# An antibody Fv against an AraC/XylS-type helix-turn-helix protein

The target is an HTH AraC/XylS-type domain-containing protein from Bacillota, possibly just one domain of it.

Target sequence: MRIQDIADELYLNANYLSEIFRQHEGLTITDFILREKVGLTKNLLSYSPYSYSEIAAYLGFSSQSHLGKTFKKHTGMTLKQYRDQFGVREF

Starting heavy-chain and light-chain variable domains: VH: QVQLQQSGAELVKPGASVKLSCTPSGFSITRQEIQWVKQRPEQGLEWIGRIILQFGLTKYDPKFQGKATITADTSSNTAYLQLSSLTSEDTAVYYCASNSLDDPPYRGMDYWGQGTTVTVSS VL: DIEMTQSPSSLGVSVGEKVTMSCKSSQNLLNSNNKRNYLAWYQQKPGQSPKLLIYWASTRESGVPDRFTGTGSGTDFTLTISSVKAEDLAVYYCQQDYKHPPTFGAGTKLELK

In silico complex, binder last:
């Protein structure tokens, strides 16, 4: 569920909702969505057999490279480093 | 605050099927891992399988492949365990349990339902 | 499957005593990349559901009293209760969550004398 969908459903201005998220978490709506996608990437790396390109496609990144750069920026780790460290169980 | 409500006790005949339910309160099953555990008095705890509904991921212990089917329904916020072709070996208490997918992963099953007793009559 | 062996199967103690129980795995549960042991301890009191006590071999779940201590690494793990209380009457299960499928030990039943 995207933040814009919430704003539309409640007849709220997206910028107003963005400010509420910033004050509550210190993040804009755009930054909140990106943070959520990084969290989902961690989940898929840990719990699924999906390839990096499949993860990128599932989460709406333009490419595996775009996902990889975004992930490293937010976590300090590459996709491979994270999966090696936290992909504990066989899928 | 968080609770998993399981369906009531079942008394069933050999060869039948049963479908057990697990409904969390206080959170959506979509963002959780829901796991199922079987307990017989002398056999202890056996992990059956799990579902991560958000990603469409199910996984089973091979011993339960074909016996157990785990599903979930977003609209009712309910996970299900179906047991087929019941035998006396299926007489047990069945627990659902949940855990967050939060980083870092694999921190154990921190919420448990009350259990559902299934009795397969001979 | 990873076999989990718990000992003793049952243990009689008095209130205030220190108790230890063993859990051994047939395979190494230590992830070399993150240095975590994927071993959990559960407590099950009579007539109740299991309750998570310890995860990653030594990390107490929120709300678990500090008299419960998990130790060990690799294949050998110990749960210690530093001063047993009457409310600690339960069966204690270890469980590995490192290799599919997750597996439990047979349990150690703690009984008060």
């Amino acid at each position: 569920m995207r933040i814009q969908d919430i704003a539309d459903e409640l007849y709220l201005n997206a910028n107003y909702l963005s400010e509420i998220f910033r004050q509550h978490e210190g993040l804009t709506i755009t930054d909140f969505i990106l943070r959520e996608k990084v969290g989902l990437t961690k989940n898929l790396l840990s719990y699924s057999p999906y390839s990096y390109s499949e993860i990128a496609a599932y989460l709406g990144f333009s490419s595996q490279s775009h996902l990889g750069k975004t992930f490293k920026k937010h976590t300090g780790m590459t996709l491979k480093q994270y999966r090696d460290q936290f992909g504990v169980r066989e899928f | 605050q968080v609770q998993l409500q399981q369906s009531g006790a079942e008394l069933v005949k050999p060869g039948a099927s049963v479908k057990l339910s697990c409904t969390p309160s206080g959170f959506s099953i979509t963002r959780q891992e829901i796991q199922w555990v079987k307990q017989r008095p002398e056999q202890g705890l056996e992990w059956i399988g799990r579902i991560i509904l958000q990603f469409g991921l199910t996984k089973y212990d091979p011993k339960f492949q074909g016996k157990a089917t785990i599903t979930a329904d977003t609209s009712s916020n309910t996970a299900y365990l179906q047991l087929s072709s019941l035998t006396s070996e299926d007489t047990a208490v069945y627990y659902c349990a949940s855990n967050s997918l939060d980083d870092p992963p694999y921190r154990g099953m921190d919420y448990w339902g009350q259990g559902t007793t299934v009795t397969v009559s001979s | 499957d990873i076999e989990m062996t718990q000992s003793p199967s049952s243990l009689g103690v008095s209130v205030g005593e220190k108790v230890t129980m063993s859990c051994k795995s047939s395979q190494n549960l230590l992830n070399s990349n993150n240095k975590r042991n994927y071993l959990a301890w559960y407590q099950q009191k009579p007539g109740q559901s299991p309750k998570l006590l310890i995860y990653w071999a030594s990390t107490r779940e929120s709300g678990v009293p500090d008299r419960f201590t998990g130790t060990g690494s690799g294949t050998d793990f110990t749960l210690t209760i530093s001063s047993v209380k009457a409310e600690d009457l339960a069966v204690y299960y270890c469980q590995q969550d490192y290799k599919h499928p997750p597996t439990f030990g047979a349990g150690t039943k703690l009984e008060l004398k």

The site includes a helical stretch from E36 to Y47, the loop after it, Y58, and the C-terminal segment from Y82 to F91. Numbering runs sequentially along each chain, without an antibody scheme. Every structure here, and every gain, loss or tie, is computed rather than measured. Each mutant is compared with the baseline, the best design so far.

## CDR-L1 and CDR-H3

Does light-chain N31G favour or disfavour binding? It is predicted to disfavour it. The asparagine only grazes the target's D84, Q85 and V88, and glycine keeps no lasting contact. Heavy-chain E33 also loses its salt bridge to target R89, and heavy-chain K59 its hydrogen bond to target F91. Glycine may loosen the loop, though the local contacts do not explain these distant losses.

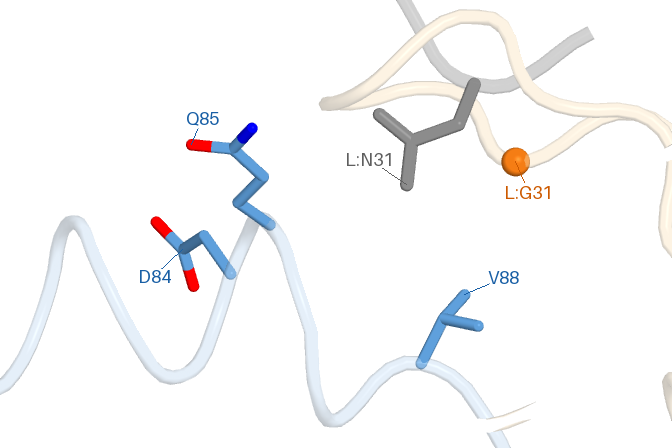
Light-chain N31G beside target D84, Q85 and V88, with the old side chain in gray, the new in orange and target residues in blue. Only one of the repeated predictions is pictured each time, with dashes for its possible hydrogen bonds; some don't hold up in repeat predictions, and the text doesn't count them.

Does heavy-chain Y106I help or hurt? In the model, it hurts. This CDR-H3 tyrosine lies against the target's Y47, V88 and R89, hydrogen-bonds to the S46 backbone, and bonds to Y47 through its own backbone. Isoleucine keeps only V88, probably because a short, branched side chain cannot span the same surface.

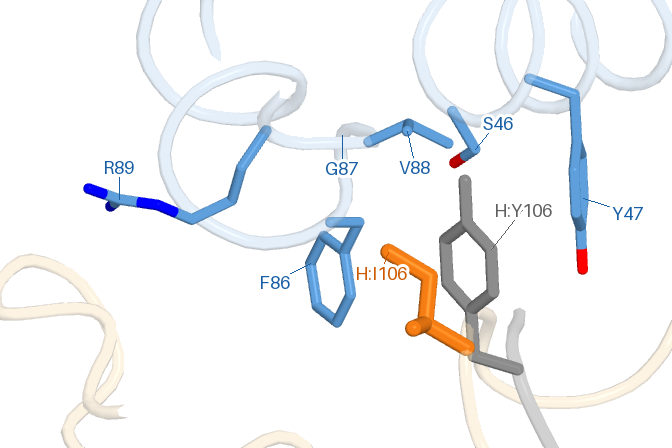
Heavy-chain Y106I with target S46, Y47 and F86 to R89.

How does heavy-chain Y106E affect complex formation? The complex is predicted to be disfavoured. Glutamate touches target V88 and R89 and bonds to the R89 backbone, but gives up S46 and Y47. The pose shifts, and heavy-chain E33 loses its salt bridge. A charge seems a poor substitute for the ring, even beside an arginine.

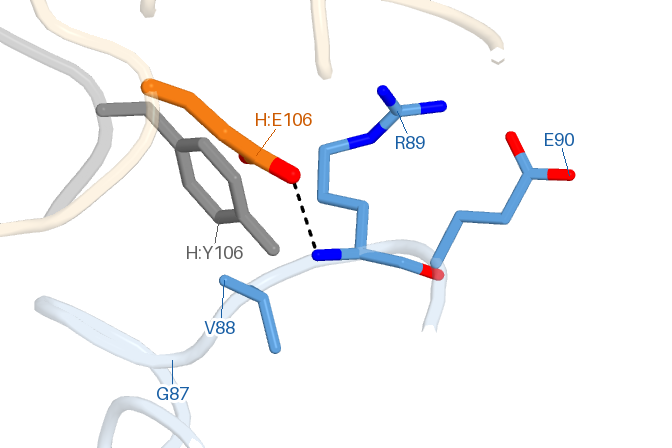
Heavy-chain Y106E with target G87 to E90, the old binder laid onto the new pose.

Is binding enhanced by heavy-chain D103E? No, predicted binding is essentially unaltered. The aspartate has no stable partner in this baseline, and glutamate merely brushes target Y47. Lengthening the side chain while keeping its charge appears to matter little.

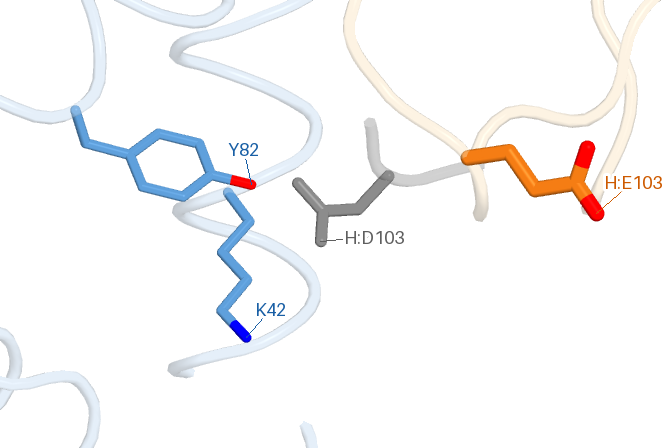
Heavy-chain D103E near target K42 and Y82.

## The light chain and the target's C-terminal segment

Is binding diminished by light-chain N34K? Yes, it is predicted to fall sharply. The CDR-L1 asparagine rests against target Q85 and hydrogen-bonds to its backbone. With lysine, the complex cannot be modelled reliably, so its new contacts are unknown. A long, charged side chain may be unable to replace that short polar link.

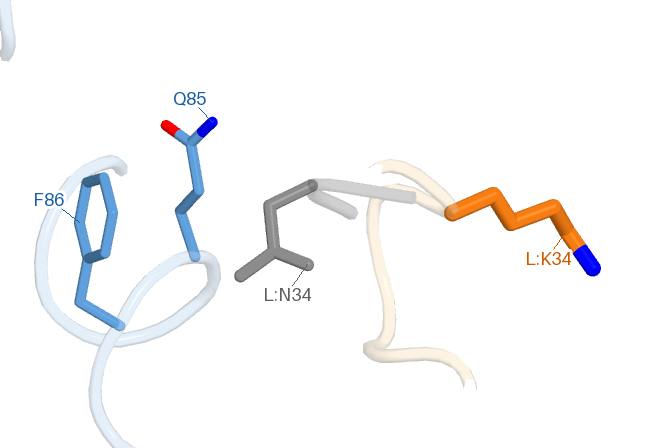
Light-chain N34K near target Q85 and F86, the mutant laid onto the earlier pose.

What is the net effect of light-chain Y98P? A computed gain in binding. Proline keeps the tyrosine's contact with target V88 and adds a backbone-to-backbone hydrogen bond with E90. Heavy-chain R50 now meets target R89, while heavy-chain K59 lets go of F91. Proline may hold CDR-L3 in a shape suited to the target's tail. This mutant becomes the baseline.

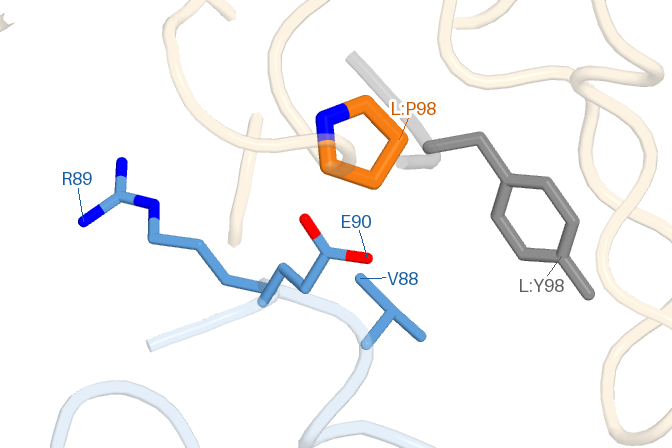
Light-chain Y98P with target V88, R89 and E90.

## Across the heavy-chain loops and CDR-L3

Does heavy-chain R31L favour or disfavour binding? Neither, by prediction. In the new baseline this CDR-H1 arginine forms a salt bridge with target E36, whereas leucine finds no regular partner. The bridge may be worth little, as exposed ones often are, or new light-chain contacts with target V88 and E90 may offset it.

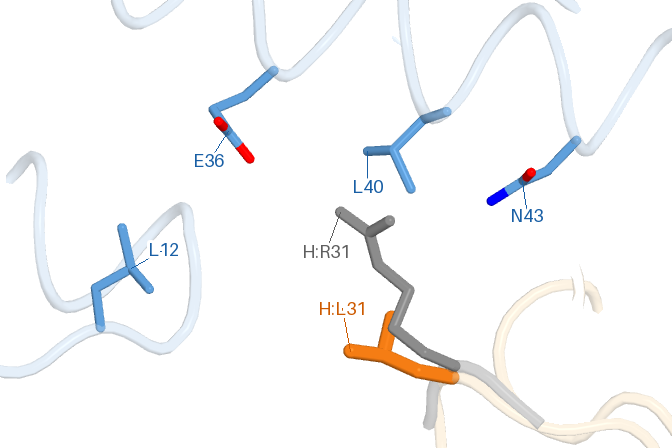
Heavy-chain R31L near target L12, E36, L40 and N43.

Does heavy-chain L101E help or hurt? It is predicted to hurt badly. The CDR-H3 leucine sits against target N43 and Y47, and glutamate holds neither. Nearby residues gain contacts, including a hydrogen bond from heavy-chain N99 to target Y47, without making up the loss. This spot probably needs nonpolar cover, which a water-seeking carboxylate cannot supply.

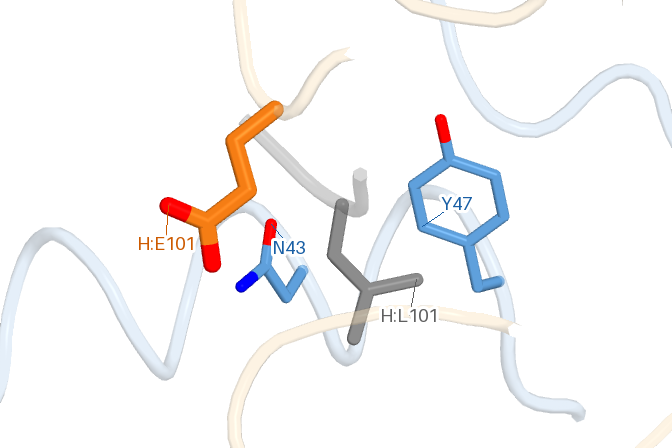
Heavy-chain L101E with target N43 and Y47.

What does heavy-chain Q54M do to complex formation? It is predicted to leave it about the same. Methionine keeps this CDR-H2 position's backbone hydrogen bond to target Y58 and adds contact with Y11 and L40. That extra nonpolar contact apparently buys little.

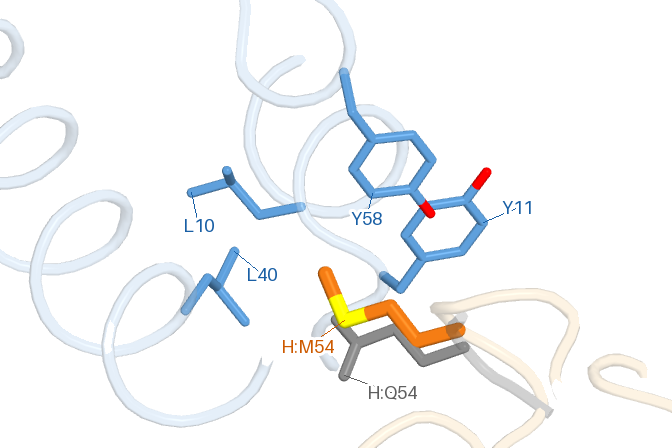
Heavy-chain Q54M among target L10, Y11, L40 and Y58.

Is binding enhanced by light-chain H100G? No, modelled binding hardly changes. The histidine's backbone bond to target E90 goes, and glycine only skims F91. Light-chain N33 also loses its bond to target D84. However, heavy-chain W47, R50 and K59 all pick up target F91, perhaps using the vacated space and balancing the losses.

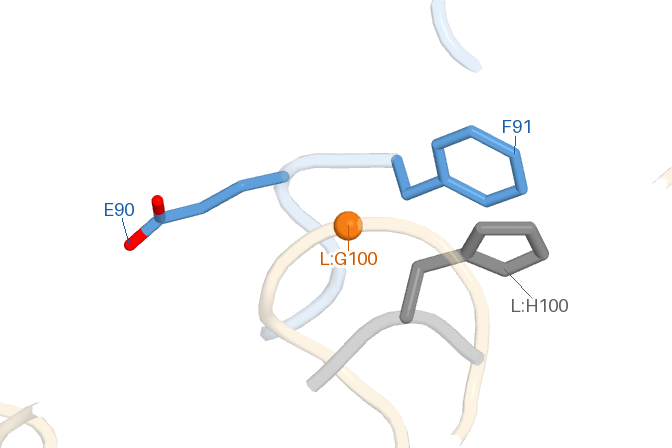
Light-chain H100G with target E90 and F91.

Is binding diminished by heavy-chain E33Y? Yes, the predicted drop is large. The CDR-H1 glutamate forms a salt bridge with target R89, and the tyrosine mutant yields no trustworthy arrangement. Lost charge pairing, added bulk or both could be responsible.

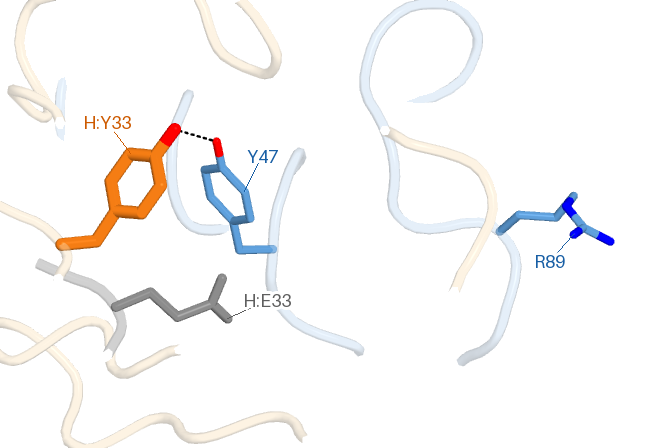
Heavy-chain E33Y near target Y47 and R89.

## CDR-H3 between the helix and the tail

What is the net effect of heavy-chain R107F? A predicted loss in binding. The arginine has no consistent target contact, and phenylalanine just reaches V88. Although the light chain gains polar links, heavy-chain Y106 loses target S46 and Y47, and heavy-chain L101 loses N43. The arginine may support the loop's shape indirectly.

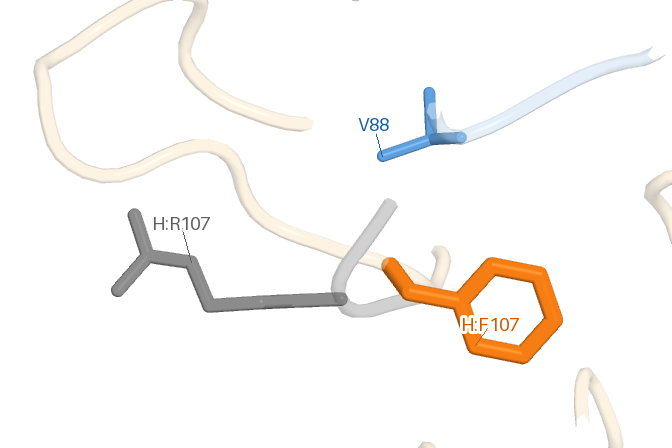
Heavy-chain R107F near target V88, the old binder laid onto the new pose.

Does heavy-chain Y106F favour or disfavour binding? It is predicted to favour it. Removing the hydroxyl costs the hydrogen bond to target S46, but the ring now lies against S46 as well as Y47, V88 and R89. The backbone bond to Y47 stays, and heavy-chain S100 adds another. Taken with the isoleucine and glutamate mutants, this suggests that the ring is what counts, and that it settles better without a hydroxyl. The baseline now carries this edit too.

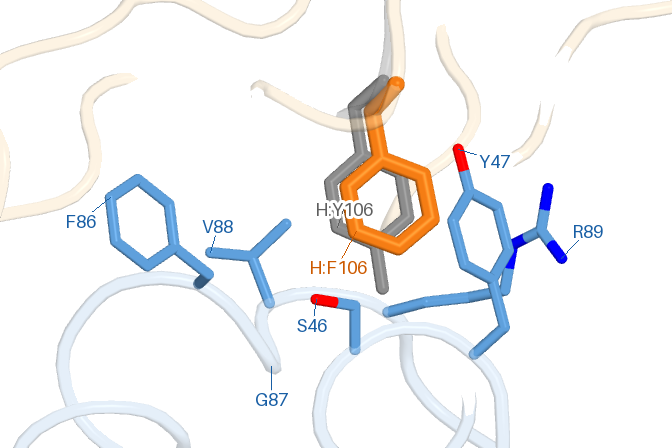
Heavy-chain Y106F with target S46, Y47 and F86 to R89.

Does heavy-chain D103L help or hurt? It hurts greatly in the prediction. In this baseline the aspartate hydrogen-bonds to target Y82, which a leucine side chain cannot do, and no credible complex emerges for the mutant. Since glutamate was tolerated in an earlier baseline, the position probably needs acidic or polar character more than an exact length.

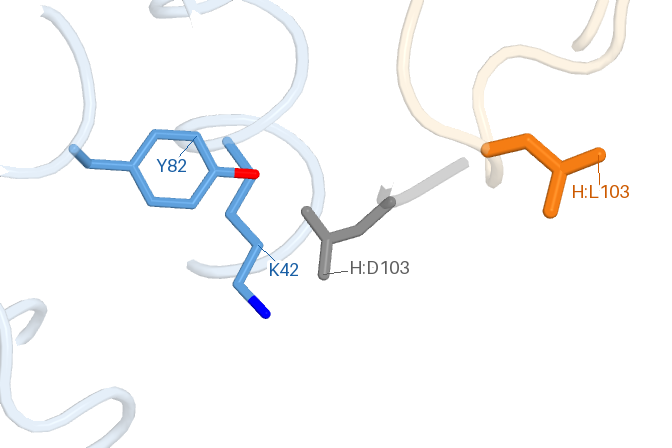
Heavy-chain D103L near target K42 and Y82, the mutant laid onto the earlier pose.

## CDR-H2 and the target's tyrosines

How does heavy-chain L57W affect complex formation? The complex is predicted to be disfavoured. Leucine contacts target S48 and Y50, and tryptophan adds L44 and Y47. Yet heavy-chain Q54, F55 and S100 lose their backbone hydrogen bonds to target Y58, Y50 and Y47, respectively. The larger ring seems to gain surface by displacing its neighbours.

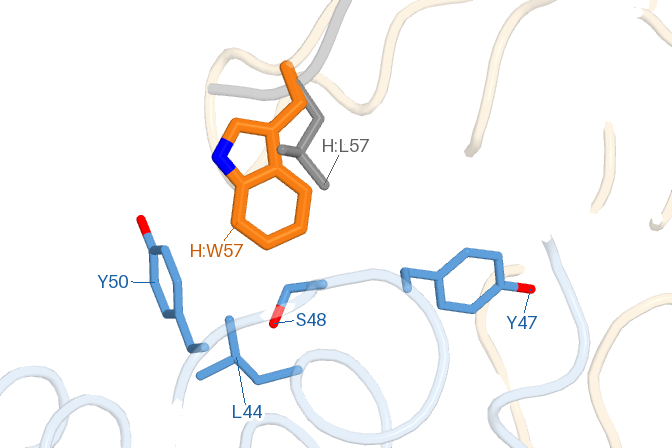
Heavy-chain L57W with target L44, Y47, S48 and Y50, the old binder laid onto the new pose.

Is binding enhanced by heavy-chain Q54P? No, it is predicted to weaken. Like methionine, proline reaches target Y11 and L40, but it loses the backbone bond to Y58. The bonds from heavy-chain F55 and S100 also disappear. Proline lacks an amide hydrogen and restricts the backbone, which may explain why only methionine was tolerated.

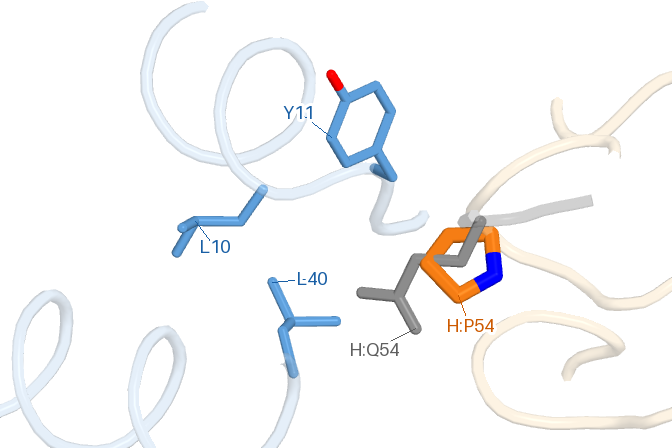
Heavy-chain Q54P near target L10, Y11 and L40, the old binder laid onto the new pose.

Is binding diminished by heavy-chain G56H? Yes, in the model. Glycine lightly touches target Y50, and histidine adds only a faint contact with Y58. Meanwhile heavy-chain S100, L101 and D103 lose their links to target Y47, N43 and Y82, respectively. The turn may need glycine's flexibility, though the local contacts leave the cause unclear.

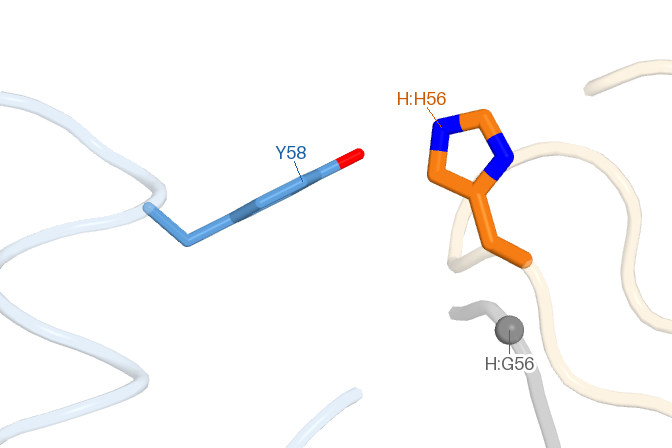
Heavy-chain G56H near target Y58.

## What this target wants

The best design combines light-chain Y98P with heavy-chain Y106F. It is predicted to bind far better than the start, with moderate confidence in the interface.

Final sequences: VH: QVQLQQSGAELVKPGASVKLSCTPSGFSITRQEIQWVKQRPEQGLEWIGRIILQFGLTKYDPKFQGKATITADTSSNTAYLQLSSLTSEDTAVYYCASNSLDDPPFRGMDYWGQGTTVTVSS VL: DIEMTQSPSSLGVSVGEKVTMSCKSSQNLLNSNNKRNYLAWYQQKPGQSPKLLIYWASTRESGVPDRFTGTGSGTDFTLTISSVKAEDLAVYYCQQDPKHPPTFGAGTKLELK

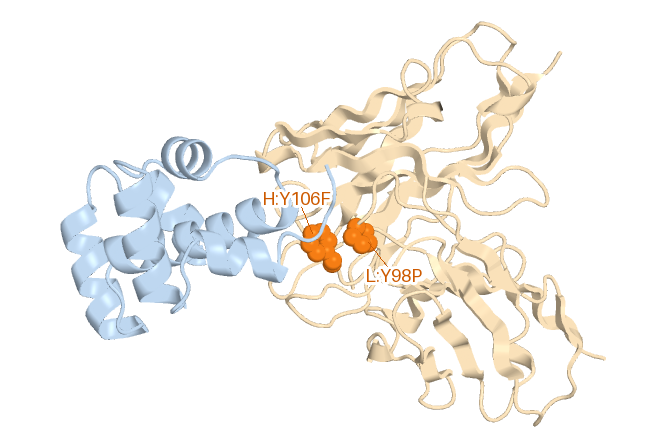
The final complex, with the target pale blue, the binder pale orange and side chains that differ from the start as orange spheres.

The predictions favour nonpolar cover around target Y47, with leucine at heavy-chain 101 and an aromatic ring, preferably phenylalanine, at heavy-chain 106 reaching across to V88 and R89. Along the target's C-terminal segment, they favour glutamate at heavy-chain 33 paired with R89, an acid at heavy-chain 103 near Y82, asparagine at light-chain 34 against Q85, and proline at light-chain 98 beside V88 and E90.

Heavy-chain 31 and light-chain 100 appear more forgiving, as does heavy-chain 54 if its backbone bond survives. The predictions argue against negative charge at heavy-chain 101 or 106, extra bulk at heavy-chain 56 or 57, and proline at heavy-chain 54. They also favour keeping light-chain N31 and heavy-chain R107, which touch the target little but may support the residues that do.